Client: An exposed phenylalanine sits among the strands of my target, a bacterial DUF3757 domain-containing protein.

The target sequence is: MKLSSFFLLPAMLIATAASASPLKQSDPVQMSCPTPESISYANHIYTAPVTLPGWEGSWNSQPHRQQNVERFVSSLYFAKEGVKEGVLVNCTYELANGNEIDLAYSRKGEEDTLSNLIVTIEGNANWTPESLSTTERFYDCDSSADTCWFKAIKTVYQ

My starting minibinder, 87 residues long, is: EEEEDEESDRELFRRARRLALRIAFELFEERGNDDPLNIAFRLEIDREDGKVTGRVRIYDINDPDLFFIVRLRIDLDGDIEVEVELP

Backbone model:
């Protein structure tokens, strides 16, 4: 007697993972880069807290050796030409040794997730286009942390 | 060896940062993804004895396992070396 082996195809339950990410739908609020005095160093990273309601989180650097933070240098904004919202790429500070560090924003609980802070710089004339090519997609603001304000809209993450 | 003032060093860092970001974006745009909302940049810019070195990682937030690395070196004479690393 031969036993027929049936290959039971497993029913592939396609579990559509319901996105459990909470939508942080707050009114657009004015933000700015952290002041140099608010930046601290721990675990090889410079960090500054954000306590703004609805936008709790932090500004964080990549791993870097410790030096005193001396001053704000500039902030960088990136958007397609003609589009009113774009990415707040980073805030840049000068260190005591003359090197520079870049801080990027992360929402609380998303520090290990790749994300972008989406903002508008509309209404702030301190932001000026900067280009090394024929495209005008980068803007920077180098006046001061306070005067280089922007309005936070949302975060985009995976 | 470095006798240049602080303003010269800042200009070199700014130039390195901007160049690396533009190269990374142009390379990423060639893939047909040019929506800045989904493009993330992560920068490491530093100074090594008379040269500014930089590494920029560029990601699609929706597919972060695919990224490019742009490396550059800019010496104080303004000579530029660029290297692109694919995953």
């Amino acid at each position: 007697m031969k036993l027929s082996s049936f290959f039971l195809l497993p029913a592939m339950l396609i579990a559509t993972a319901a996105s459990a990410s909470p939508l942080k739908q707050s009114d657009p609020v004015q933000m700015s880069c952290p002041t140099p005095e608010s930046i601290s160093y721990a675990n090889h990273i410079y960090t500054a807290p954000v306590t703004l309601p609805g936008w709790e989180g932090s500004w964080n650097s990549q791993p870097h050796r410790q030096q005193n933070v001396e001053r704000f240098v500039s902030s960088l904004y990136f958007a397609k030409e003609g589009v009113k919202e774009g990415v707040l790429v980073n805030c840049t500070y000068e260190l005591a040794n003359g090197n520079e560090i870049d801080l990027a924003y992360s929402r609380k609980g998303e520090e290990d997730t790749l994300s972008n802070l989406i903002v508008t710089i509309e209404g702030n004339a301190n932001w000026t286009p900067e280009s090394l090519s024929t495209t005008e997609r980068f803007y920077d603001c180098d006046s001061s942390a306070d005067t280089c304000w922007f309005k936070a809209i949302k975060t985009v993450y995976q | 060896e470095e006798e240049e003032d602080e303003e010269s060093d800042r200009e070199l860092f700014r130039r390195a940062r901007r160049l690396a970001l533009r190269i990374a974006f142009e390379l990423f745009e060639e893939r047909g993804n040019d929506d800045p909302l989904n493009i993330a940049f992560r920068l490491e810019i530093d100074r090594e004895d008379g040269k500014v070195t930089g590494r920029v990682r560029i990601y699609d937030i929706n597919d972060p396992d695919l990224f490019f690395i742009v490396r550059l070196r800019i010496d104080l004479d303004g000579d530029i070396e660029v290297e692109v690393e694919l995953p």

Consultant: That is the target's F78, which meets the binder's first helix, its first strand and the loop between them. Every structure and outcome here comes from computer prediction, with nothing measured in an assay.

Client: Is the L19Q, D46M design predicted to bind the target more weakly than the starting design, or more strongly?

Consultant: Probably neither; the predictions are roughly equal. Helix position 19 makes no lasting contact either way. On the strand, M46 only grazes the target's N99, giving up the hydrogen bond D46 makes there, so that bond seems dispensable.

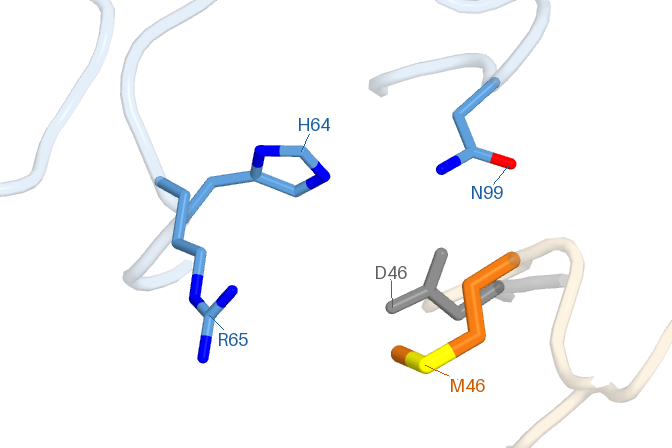
D46M beside target H64, R65 and N99, with the old side chain gray, the new one orange and target residues blue. Throughout, dashed lines are the polar contacts of just the one model drawn; the description keeps to bonds found in a majority of the models.

Client: Is R17L with E29Y worth synthesizing if my goal is tighter predicted binding?

Consultant: No, it is predicted to bind far worse, and no reliable bound arrangement emerges. Both changes remove salt bridges from the helix: R17 pairs with the target's E100 and D102, and E29 with its R137. Either loss could be responsible.

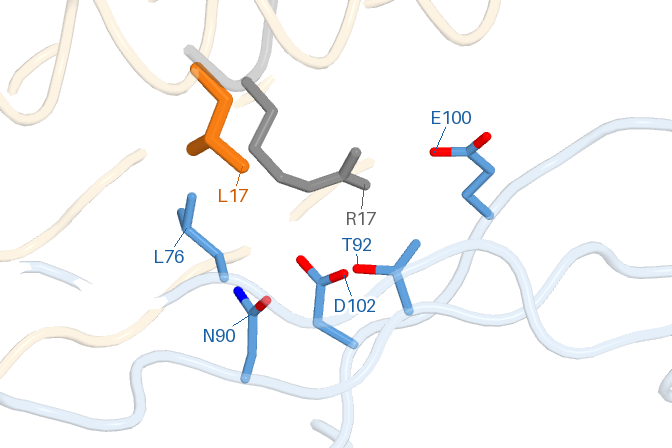
R17L with target L76, N90, T92, E100 and D102.

Client: Assuming the F13M, L19W design were built, would it beat the running best?

Consultant: Probably not; they are predicted to be even. F13 lies against the target's N99 and E100, and methionine keeps the E100 contact, so a ring appears optional here. W19 stays clear of the target, while the binder's L21 picks up target L76.

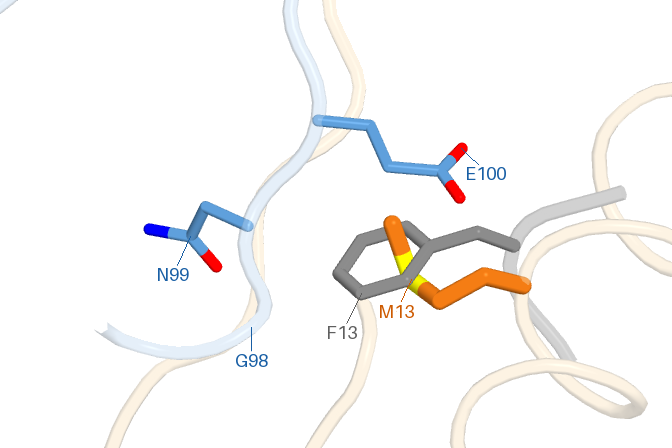
F13M with target G98, N99 and E100.

Client: Give a verdict on R17S, R18D and I45Y: is predicted binding tighter, looser, or the same?

Consultant: Much looser, by prediction, with no trustworthy placement. Serine cannot replace R17's salt bridges, and aspartate puts negative charge where R18 pairs with the target's E130 and D140. Strand residue I45 only brushes target E100. I suspect the lost positive charges, though no change is isolated.

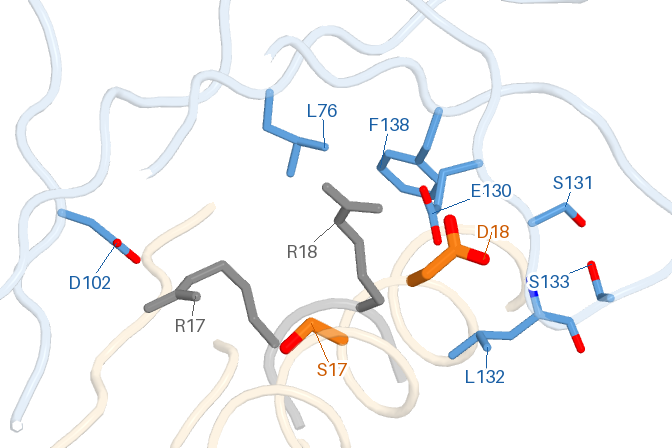
R18D and R17S laid onto the earlier design's pose, near target D102, E130 and F138.

Client: Does the N38G, F41P, R42K design lose or gain predicted affinity relative to the running best?

Consultant: It is predicted to lose a great deal, and its position on the target becomes uncertain. Loop residue N38 makes little contact, but F41 rests on the target's F78, and R42 hydrogen-bonds to the backbone of target S115. Proline removes the ring and suits strands poorly, which may be the main trouble.

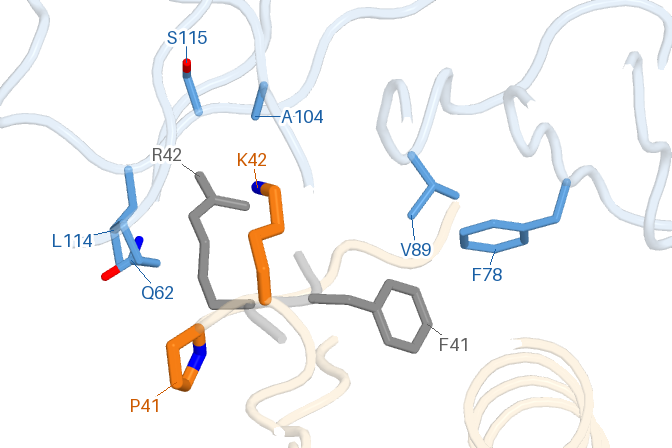
R42K and F41P with target F78, V89, L114 and S115.

Client: Is R10I with R18F expected to bind more weakly, or more strongly?

Consultant: Roughly the same, according to the prediction. R10 bridges to the target's E94 but also sits near its positive R71, so isoleucine removes an attraction and a repulsion together. F18 trades salt bridges for packing against target L76, E130 and D140, and binder L21 also reaches L76. These exchanges may simply balance.

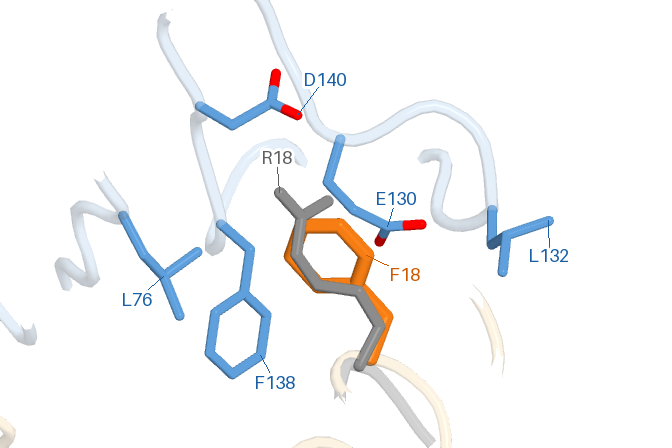
R18F with target L76, E130, F138 and D140.

Client: Is the E6R, F25Y, L43T design worth synthesizing?

Consultant: Yes, it is predicted to bind more tightly, and it becomes the running best. E6 sits near a like charge, the target's E94, whereas R6 forms salt bridges with E70 and E94 and a hydrogen bond to the backbone of A96. Y25 keeps packing on target F78 and meets E136 in place of R137. On the strand, L43 hardly reaches target N90 and D102, while threonine's hydroxyl bonds to D102. Turning repulsion into attraction is a plausible cause, but the three changes share the credit.

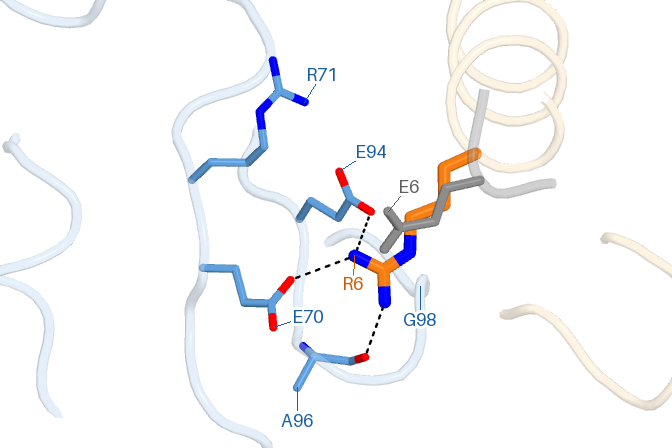
E6R with target E70, R71, E94 and A96.

Client: If built, would R6N, R17H and R42L beat that running best?

Consultant: Probably not; the design is predicted to fall far short, without a convincing complex. It removes the arginines facing the target's E70 and E94, its E100 and D102, and its Q62 and S115. The replacements are shorter and largely uncharged, so they probably cannot hold those partners.

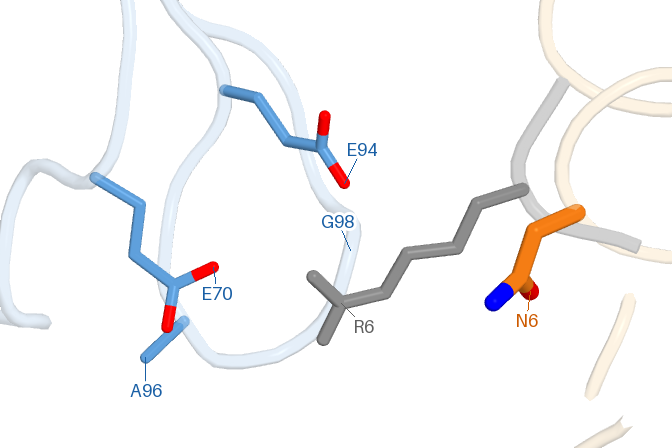
R6N laid onto the earlier design's pose, near target E70, E94 and A96.

Client: What is the verdict on R18W, E29G and I39M?

Consultant: About the same predicted binding. W18 gives up the salt bridge to target E130 and lies against L76, E130 and D140, much as phenylalanine does. E29 has no stable partner in the running best, so glycine has no contact to lose. Position 39 bonds to target N116 through the backbone, which methionine preserves.

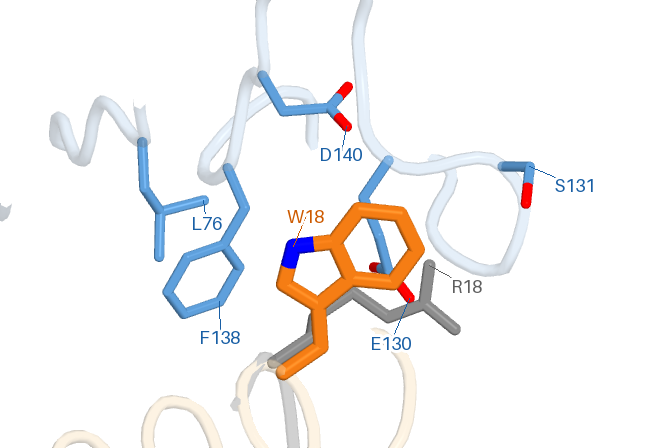
R18W with target L76, E130, F138 and D140.

Client: Does computed affinity rise or fall with R14Q, R17H and R47Y?

Consultant: It is predicted to fall steeply, leaving no dependable binding mode. In the running best, R14 pairs with the target's D142, R17 with E100 and D102, and R47 makes a backbone hydrogen bond to N99. Every design so far that replaces R17 fares this way, which suggests it is an anchor, although it never changes alone.

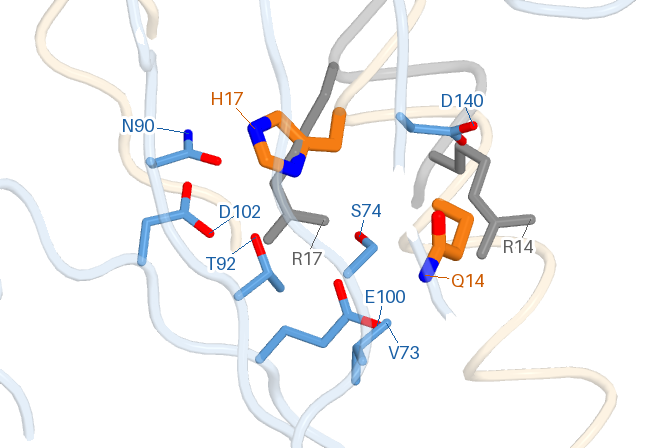
R17H and R14Q with target N90, T92, E100, D102 and D140.

Client: Is S8E with A40F predicted to bind more weakly, or more strongly?

Consultant: Far more weakly, the prediction says. Helix position 8 is away from the target before and after. A40 sits against the target's L114, and phenylalanine adds contact with S115, but the binder's I61 loses L114 and N116. The bulky ring may crowd that loop out, though an indirect effect of S8E remains possible.

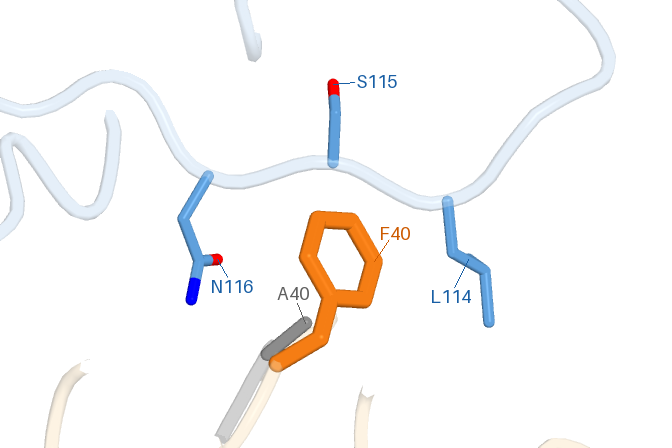
A40F with target L114, S115 and N116.

Client: Is the I39V, E44K design worth making?

Consultant: Yes, with tighter predicted binding it becomes the running best. V39 retains the backbone bond to target N116. E44 scarcely meets the target's loop at Q62 and P63, while the longer lysine packs against Q62 and H64 and hydrogen-bonds to the backbone of P63. Elsewhere, binder R22 gains a salt bridge to target E130, and L21 leaves L76. Lysine looks the likelier contributor, but it is not separated from V39.

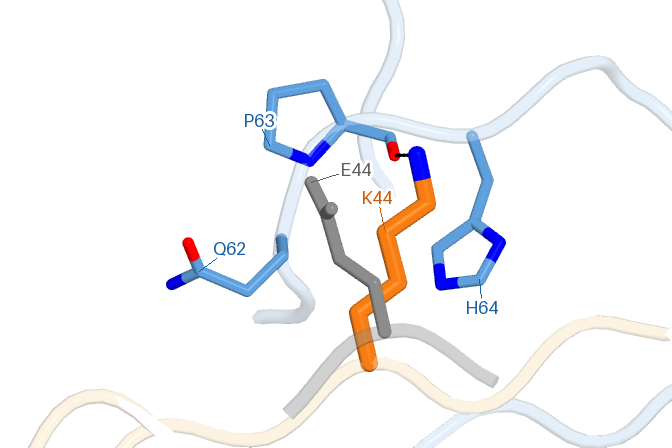
E44K with target Q62, P63 and H64.

Client: Would L21M, Y59M and I61Q beat the running best?

Consultant: Probably not; predicted binding is weaker. M21 keeps the target's F138 and adds V89. However, M59 leaves target L114 for Q158, and Q61 loses the whole patch that isoleucine covers: L114, S115, N116, V156 and Y157. A polar side chain probably suits that partly hydrophobic surface poorly.

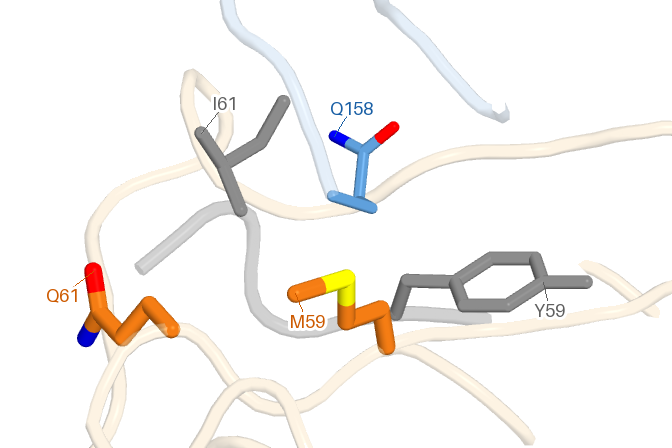
I61Q and Y59M near target Q158, with the old binder laid onto the new pose.

Client: And E29K, L37F and L86Q: is modelled binding tighter, looser, or the same?

Consultant: Tighter, by prediction, so all three carry into a new running best. E29 by now sits near the target's negative E136, and lysine turns that repulsion into a salt bridge. F37 keeps leucine's packing on target E85, G86 and I118 and its backbone bond to N116. Loop position 86 of the binder stays out of contact. The charge reversal is the clearest explanation, though only an inference.

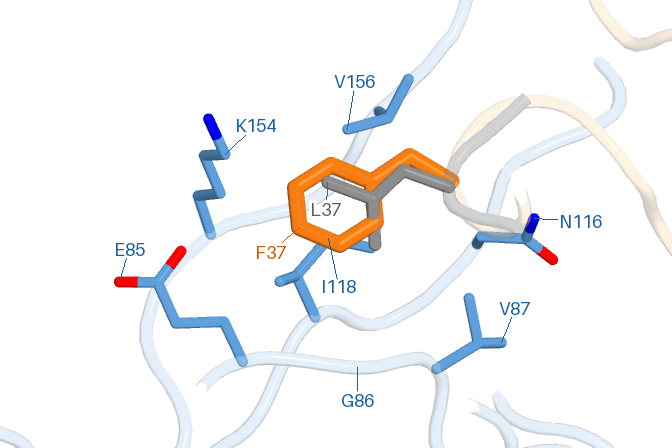
L37F with target E85, G86, N116 and I118.

Client: Does the R6N, R22S, F41Y design lose or gain predicted affinity?

Consultant: It suffers a large predicted loss. N6 lets go of the target's E70, E94 and A96. R22 bridges to target E130, bonds to the backbone of E136 and lies on F138, whereas serine only skims F138. F41 nestles among target F78, V89 and F138, but tyrosine just grazes F78, perhaps because its hydroxyl fits a greasy pocket badly. Any of the three could contribute.

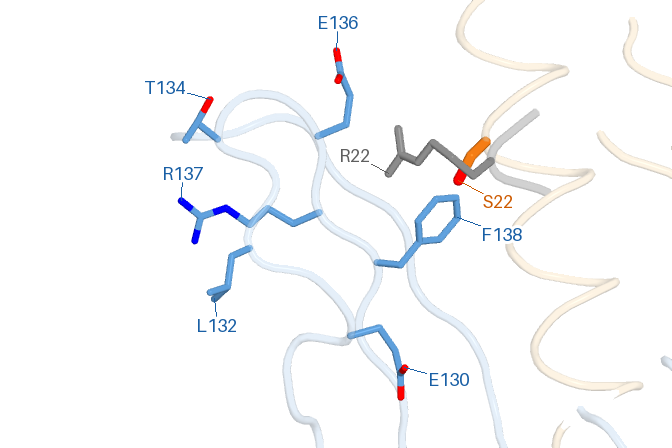
R22S with target E130, E136, R137 and F138.

Client: Which design is best overall?

Consultant: The one carrying E6R, F25Y, E29K, L37F, I39V, L43T, E44K and L86Q. It is predicted to bind far better than the start, with a confidently modelled interface.

Its sequence is: EEEEDRESDRELFRRARRLALRIAYELFKERGNDDPFNVAFRTKIDREDGKVTGRVRIYDINDPDLFFIVRLRIDLDGDIEVEVEQP

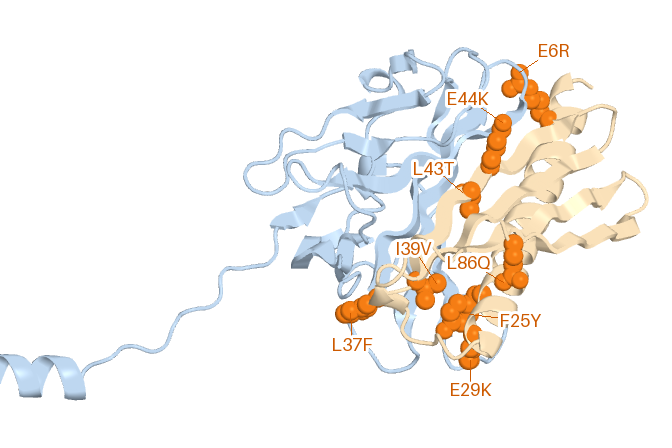
The final complex, with the target pale blue, the binder pale orange and side chains that differ from the start as orange spheres.

Client: So what does this target want from a binder?

Consultant: The predictions favor long, positive side chains along the helix: R6 for the target's E70 and E94, R17 for E100 and D102, R22 for E130, and K29 for E136. Binder position 18 also accepts large aromatics, and position 19 is permissive.

They also favor hydrophobic packing, with binder L21, Y25 and F41 around the target's F78 and F138, and a small A40 beside Y59 and I61 at target L114. On the strand, R42, T43 and K44 supply hydrogen bonds to target S115, D102 and P63, while binder positions 37 and 39 hold N116 through the backbone.

Since the changes come in groups, these are inferences, but the predictions argue against acids facing the target's acids, replacing R6, R17, R22 or R42, bulk at binder position 40, proline or tyrosine at 41, and a polar residue at 61.